# Editing a minibinder against the bocaparvovirus NS1 helicase domain

The binder covers a patch of helices and neighbouring loops on its target, the SF3 helicase domain of initiator protein NS1 from Primate bocaparvovirus 1. This surface mixes hydrophobic side chains with small and polar residues.

Target sequence: NPLAVGHALCCVLNKQFGKQNTVCFYGPASTGKTNMAKAIVQGIRLYGCVNHLNKGFVFNDCRQRLVVWWEECLMHQDWVEPAKCILGGTECRIDVKHRDSVLLTQTPVIISTNHDIYAVVGGNSVSHVHAAPLKERVIQLNFMKQLPQTFGEITA

Starting binder, 66 residues: SNISPEIKELIRLYRIFAKKGDEDNALAAYFIIRILLAREKGSEITKEILKKIARAFIEILEEKLN

Modelled complex:
Amino acid sequence: NPLAVGHALCCVLNKQFGKQNTVCFYGPASTGKTNMAKAIVQGIRLYGCVNHLNKGFVFNDCRQRLVVWWEECLMHQDWVEPAKCILGGTECRIDVKHRDSVLLTQTPVIISTNHDIYAVVGGNSVSHVHAAPLKERVIQLNFMKQLPQTFGEITA
Amino acid sequence: SNISPEIKELIRLYRIFAKKGDEDNALAAYFIIRILLAREKGSEITKEILKKIARAFIEILEEKLN
Repeated sequence: NPLAVGHALCCVLNKQFGKQNTVCFYGPASTGKTNMAKAIVQGIRLYGCVNHLNKGFVFNDCRQRLVVWWEECLMHQDWVEPAKCILGGTECRIDVKHRDSVLLTQTPVIISTNHDIYAVVGGNSVSHVHAAPLKERVIQLNFMKQLPQTFGEITA
Repeated sequence: SNISPEIKELIRLYRIFAKKGDEDNALAAYFIIRILLAREKGSEITKEILKKIARAFIEILEEKLN
């Protein structure tokens, strides 16, 4: 439903949905969903990225940005608690490399991923205890691989 | 026709990528077109943000054609 999706995207980017601070483009390995997320953050220009390789500081690049892009999001026990704050638009303190923690203000988040972000991984286990609070924060859009038949009415 | 330049270009790209069998990029183009049309009467700030997003996506797809 493109009307509802466009509304949700614009409201999240304008910080109008409170706790629903995140839009997630979910689907199988797909260049379309990644390119869409890339277009959103590049259109806004001032964006930060979540970096899973930045051990202990995965949100370091997210401060003082207009939007955060979380590409290939995988929810891990190491960051699920600060992630819930960030995805929900709650002001929270994040650890910054070589510095004291800093306050991250509400910053919209765009996720593009093929992972189930509601399944938190850690060690040899997967936990769903965080699924409900994560779902409260995330508007998930599932990418379908069917081409629409009615597109021609736009092209008259 | 009063179709915006961004929508016209996205329709062209949709057709190209659909014909090539690149369903993921064709679906993404279609989705952005539908969002632009659905928010045609939105606030000027909303329309400006969506237009910038559409232009960025057009550039991404144009690069893939070259």

The binder's second and third helices supply most of the interface. Each mutant is ranked against the working design, the best so far, and edited positions always belong to the binder. Nothing here has been made or tested; structures and outcomes alike are computed.

## N to L at position 25, I to L at 33, A to L at 56

If built, would this mutant bind better than the starting design?

Prediction: Probably not; it would fall short. Leucine cannot reproduce N25's side-chain hydrogen bond to target N35, and may crowd target A39 and Q42, where A56 sits. I33 originally touches target I154. Without a reliable placement of the mutant, the cause stays uncertain.

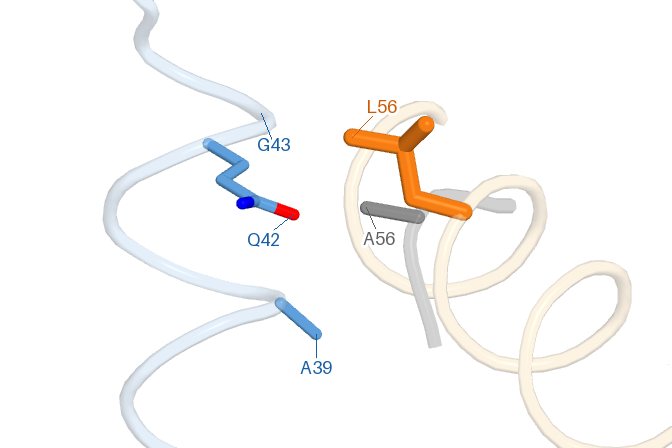
A to L at position 56, old side chain gray and new orange, with target A39, Q42 and G43 in blue. Only one of the repeated predictions is pictured each time, with dashes for its possible hydrogen bonds; the text counts only contacts that most of the models share.

## R to H at position 15, D to Q at 24, A to M at 38

Do these edits cost any binding?

Prediction: Yes, binding weakens. Beforehand, R15 has no stable partner, D24 hydrogen-bonds to target S30, and A38 touches target L3. Longer side chains at 24 and 38 may fit poorly, but their contacts are unresolved.

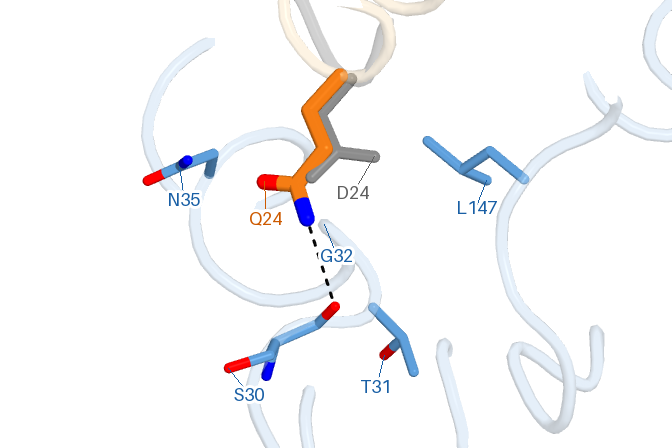
D to Q at position 24, old binder overlaid on the new pose, near target S30, T31 and G32.

## I to A at position 32, R to Y at 39

These edits would impair recognition of the target. True?

Prediction: True. In the second helix, I32 rests on target M36 and R39 on target G6. Alanine may leave a hydrophobic gap, though no dependable structure confirms this.

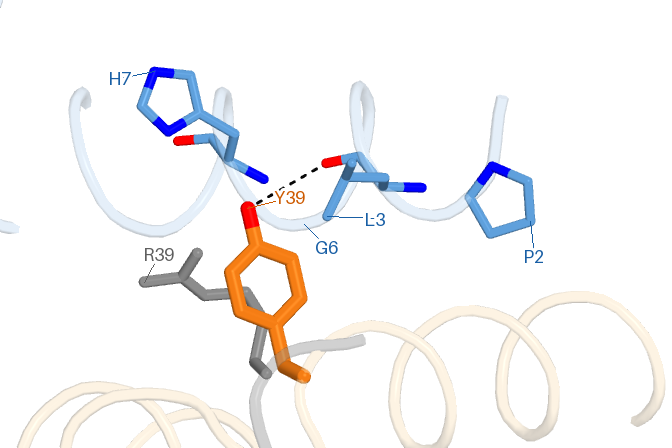
R to Y at position 39, with target L3, G6 and H7.

## Y to R at position 14, I to V at 60

Would this mutant outcompete the working design?

Prediction: No, it would plausibly lose. Y14 lies against target F151, and I60 against target N35, K38 and A39. The new arrangement is uncertain, but both edits could reduce nonpolar packing.

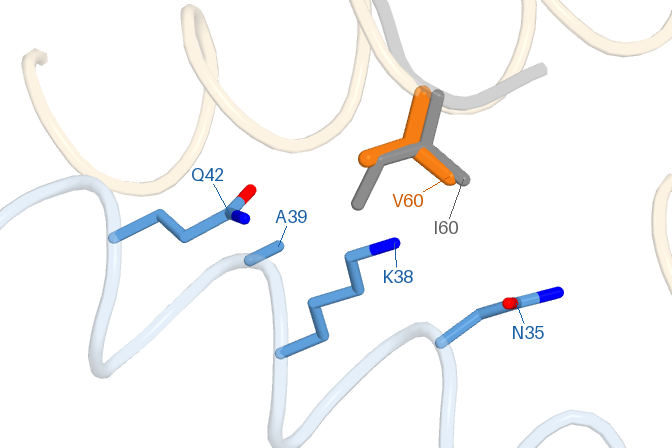
I to V at position 60, with target N35, K38 and A39.

## I to M at position 32, I to L at 35

Could you tell me whether these edits improve affinity?

Prediction: No, affinity drops. I32 meets target M36, while I35 meets target V5 and G6. Both replacements remain hydrophobic, so shape may matter, although neither can be placed reliably.

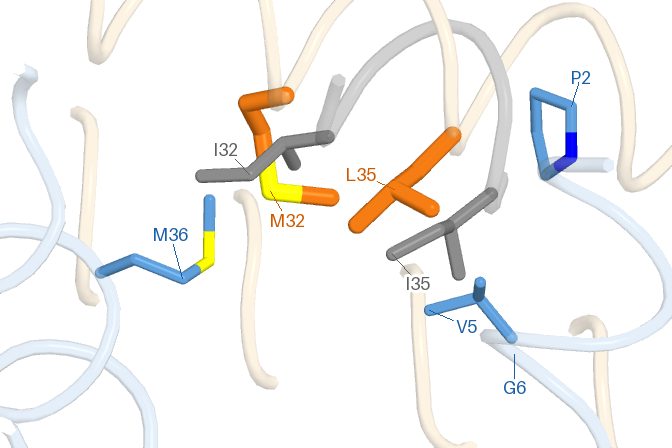
I to M at position 32 and I to L at 35, with target V5, G6 and M36.

## I to Y at position 3, A to S at 28, A to N at 56

Should we expect these edits to improve the binder?

Prediction: No, expect a decline. Loop residue I3 has no lasting contact, A28 sits against target G32, and A56 against target A39 and Q42. Enlarging either alanine might cause crowding; the resulting geometry is unclear.

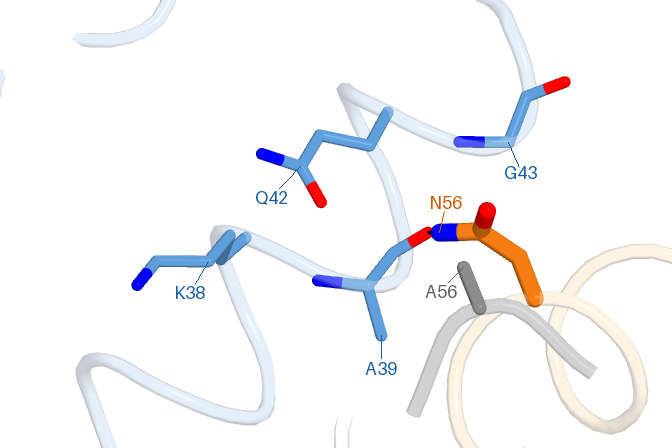
A to N at position 56, with target A39 and Q42.

## D to F at position 24, R to E at 34, I to Y at 45

Once built, would this mutant beat the working design?

Prediction: Probably not; they would be about even. F24 trades the hydrogen bond to target S30 for broader packing that reaches target P28 and F143 through K145. Position 34 still touches target P2, and 45 still grazes target N14. The gains and losses may cancel.

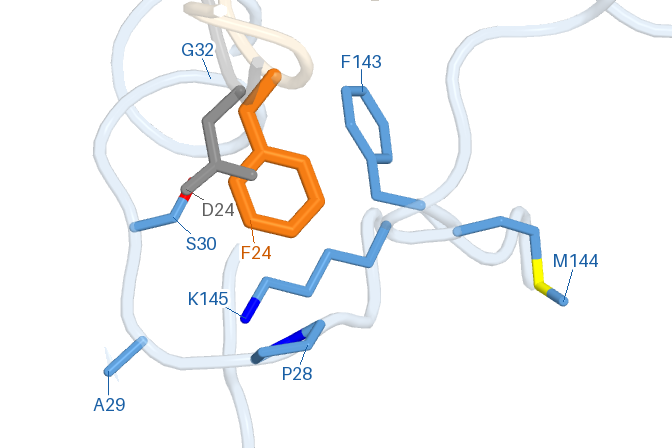
D to F at position 24, with target P28, S30 and F143.

## Y to I at position 14, I to K at 60

Is there a binding cost to this pair?

Prediction: No, binding roughly holds. Y14 originally contacts target F151, and I60 target N35, K38 and A39. The mutant's placement is doubtful, so contacts cannot explain this tolerance.

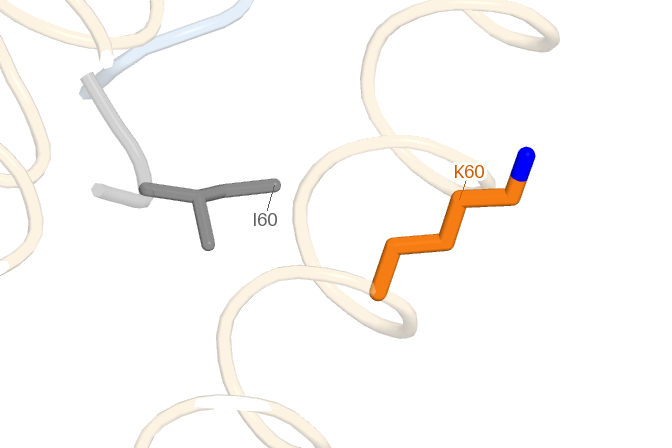
I to K at position 60, old binder overlaid on the new pose, with no target residues drawn.

## Y to F at position 14, A to V at 18

Is it true that these first-helix edits would impair recognition?

Prediction: Yes, recognition suffers. Y14, beside target F151, loses its hydroxyl, while A18, without a regular partner, gains bulk. With the new contacts unknown, either could be responsible.

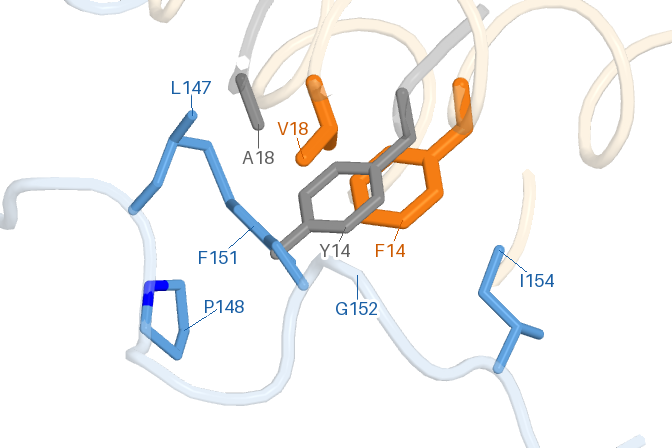
Y to F at position 14 and A to V at 18, with target L147, F151 and I154.

## R to M at position 34, I to Y at 53

Would this mutant win the target from the working design?

Prediction: No, it would likely lose. R34 touches target P2, and I53 nestles against target A39 and I40. Tyrosine may be too large there, an inference without a trustworthy structure behind it.

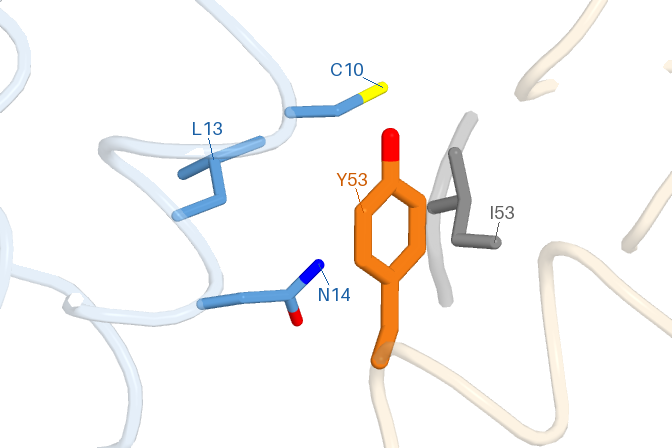
I to Y at position 53, old binder overlaid on the new pose, near target C10, L13 and N14.

## F to N at position 31, R to Q at 39

Might I ask whether this pair raises affinity?

Prediction: No, affinity falls. F31 covers target V5 and M36, and R39 meets target G6. The mutant's fit is unresolved, but small, polar asparagine seems a poor substitute for a ring on that hydrophobic patch.

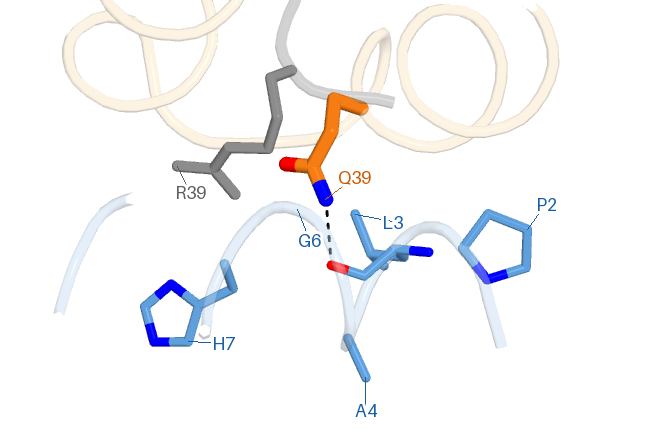
R to Q at position 39, with target L3, G6 and H7.

## F to Y at position 31, R to S at 34, F to L at 57

If we introduce these edits, should the binder improve?

Prediction: Yes, expect a large improvement. This becomes the working design. Y31 keeps target M36 and exchanges target V5 for F143. The smaller S34 retains target P2, and L57 retains target N35 and A39. Binder A26 and L27 also gain contacts with target L147 and P148, respectively. Less bulk may let the helices settle better, but no single edit can be credited.

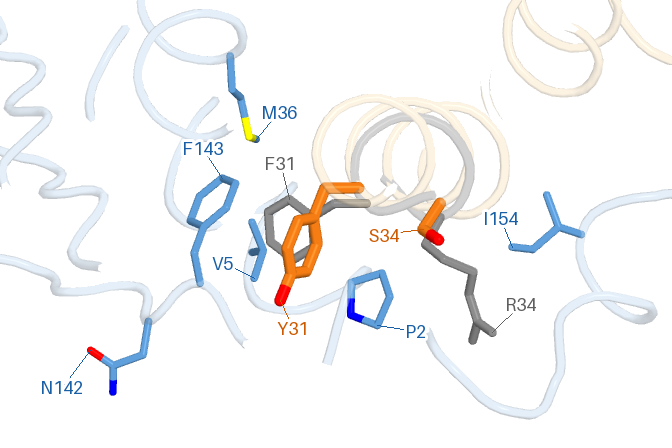
F to Y at position 31 and R to S at 34, with target P2, V5, M36 and F143.

## E to K at position 23, I to F at 35

Assuming it were made, would this mutant bind better than the working design?

Prediction: Probably not; it would trail. K23 keeps target L147 but loses target K145, possibly through charge repulsion. F35 spreads from target G6 onto P2, V5 and M36, while binder D24 switches its hydrogen bond from target S30 to G32. Broader contact need not mean better fit.

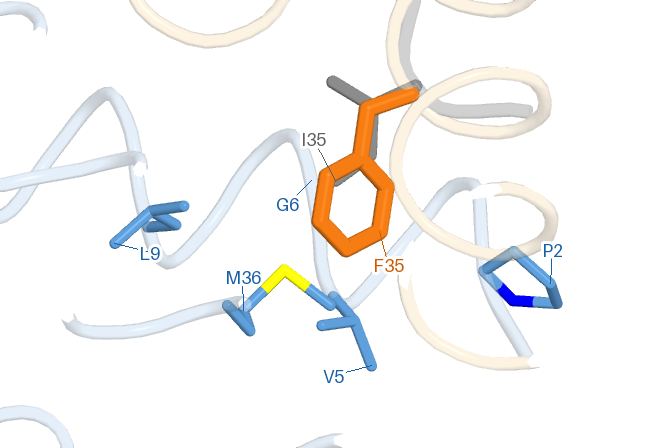
I to F at position 35, with target P2, V5, G6 and M36.

## I to Y at position 3, A to S at 28

Do we give up any binding with this pair?

Prediction: No, binding gains greatly, and both edits carry forward. A28 only brushes the target, whereas S28 sits against target G32 and N35 and hydrogen-bonds to the latter. A small hydroxyl seems well suited to this polar spot. Y3 now skims target I154 and may contribute too. The same pair fares worse alongside A to N at position 56, which casts suspicion on that edit, although the parent designs also differ.

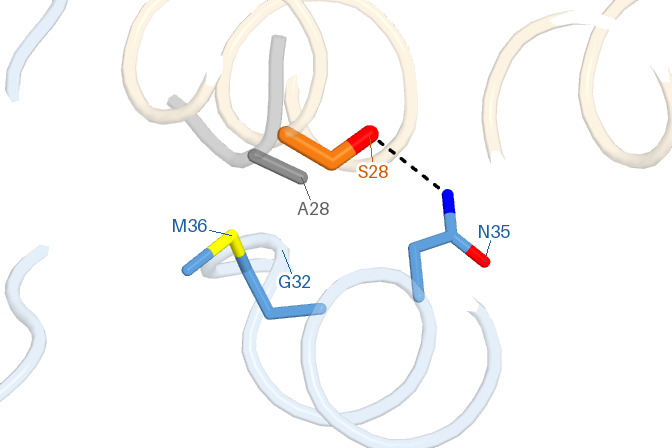
A to S at position 28, with target G32, N35 and M36.

## E to Q at position 40, I to V at 60, K to Q at 64

These edits would hurt recognition. True?

Prediction: True, and severely. V60 keeps target K38 but loses target A39. Q64 lacks K64's hydrogen bond to target N35, and binder S28 loses its bond there too. Loop position 40 has no stable contact either way. A loosened hold around target N35 is a plausible cause.

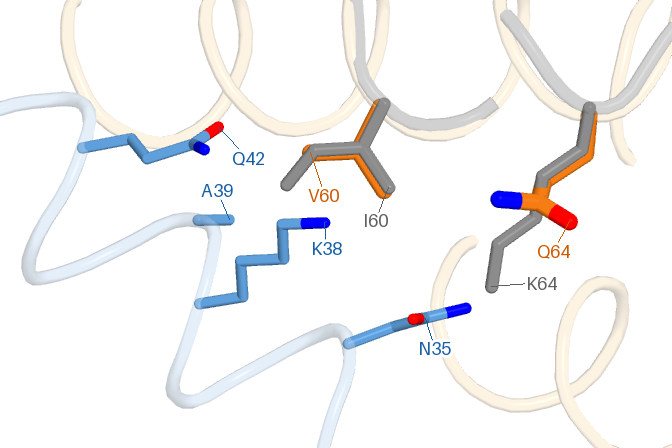
I to V at position 60 and K to Q at 64, with target N35, K38 and A39.

## I to V at position 49, L to Q at 50

Could this mutant outcompete the working design?

Prediction: No, it would plausibly lose by a wide margin. I49 and L50, in the third helix, both press on target C10. The shorter V49 merely grazes target I44, and polar Q50 has no consistent partner, suggesting that hydrophobic cover of target C10 matters.

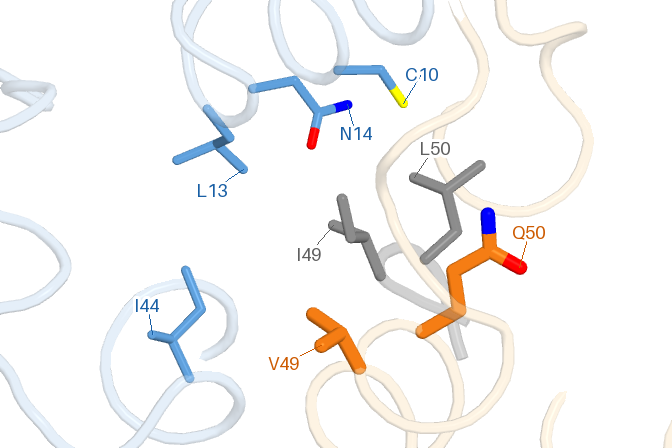
I to V at position 49 and L to Q at 50, with target C10, L13 and I44.

## L to I at position 37, R to T at 39

Would you tell me whether these edits improve affinity?

Prediction: Yes, affinity improves, and both edits are kept. Position 37 has no steady partner before or after. R39 lies across target L3, G6 and H7, whereas T39 only lightly meets target L3 and G6. These contacts do not explain the gain.

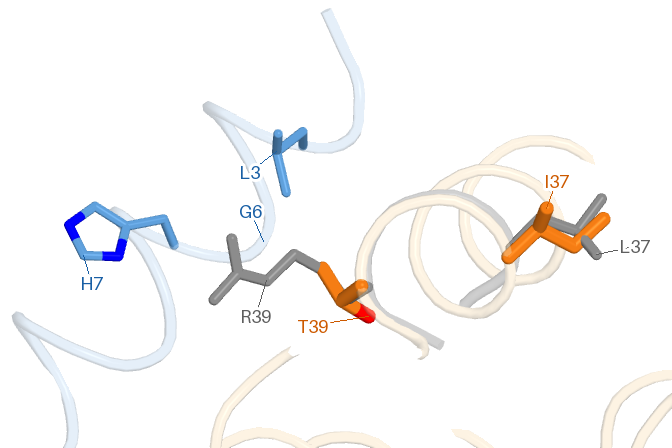
L to I at position 37 and R to T at 39, with target L3, G6 and H7.

## What the target wants

The best design carries Y3, S28, Y31, S34, I37, T39 and L57. It has a confidently modelled interface and is predicted to bind far better than the start.

Final sequence: SNYSPEIKELIRLYRIFAKKGDEDNALSAYYIISILIATEKGSEITKEILKKIARALIEILEEKLN

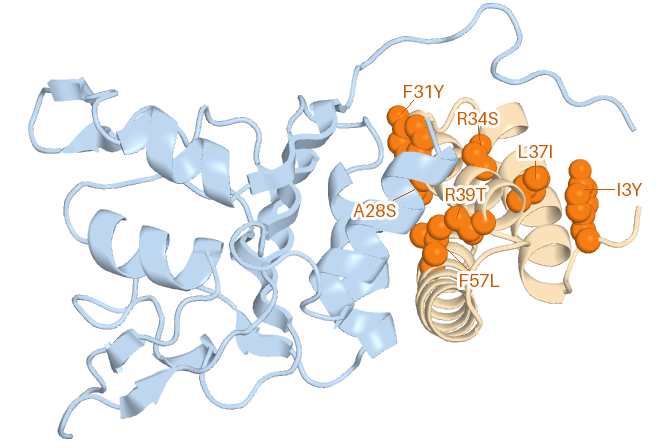
The whole final complex, target pale blue and binder pale orange, with side chains that differ from the start as orange spheres.

The predictions favor hydrogen-bonding side chains around target N35, supplied by binder N25, S28 and K64. They also favor an aromatic ring at 31, where tyrosine contacts target M36 and F143 and hydrogen-bonds to the backbone of target T31.

Aliphatic side chains carry much of the rest: I32 on target M36, I35 on target P2 and V5, I49 and L50 on target C10, and I53, A56, L57 and I60 around target A39. Small polar residues suffice at 34 and 39.

Because every mutant combines edits, the cautions are tentative. The predictions argue against enlarging 53 or 56, replacing isoleucine at 32 or 35, thinning the hydrophobic cover of target C10, and giving up hydrogen bonds to target N35.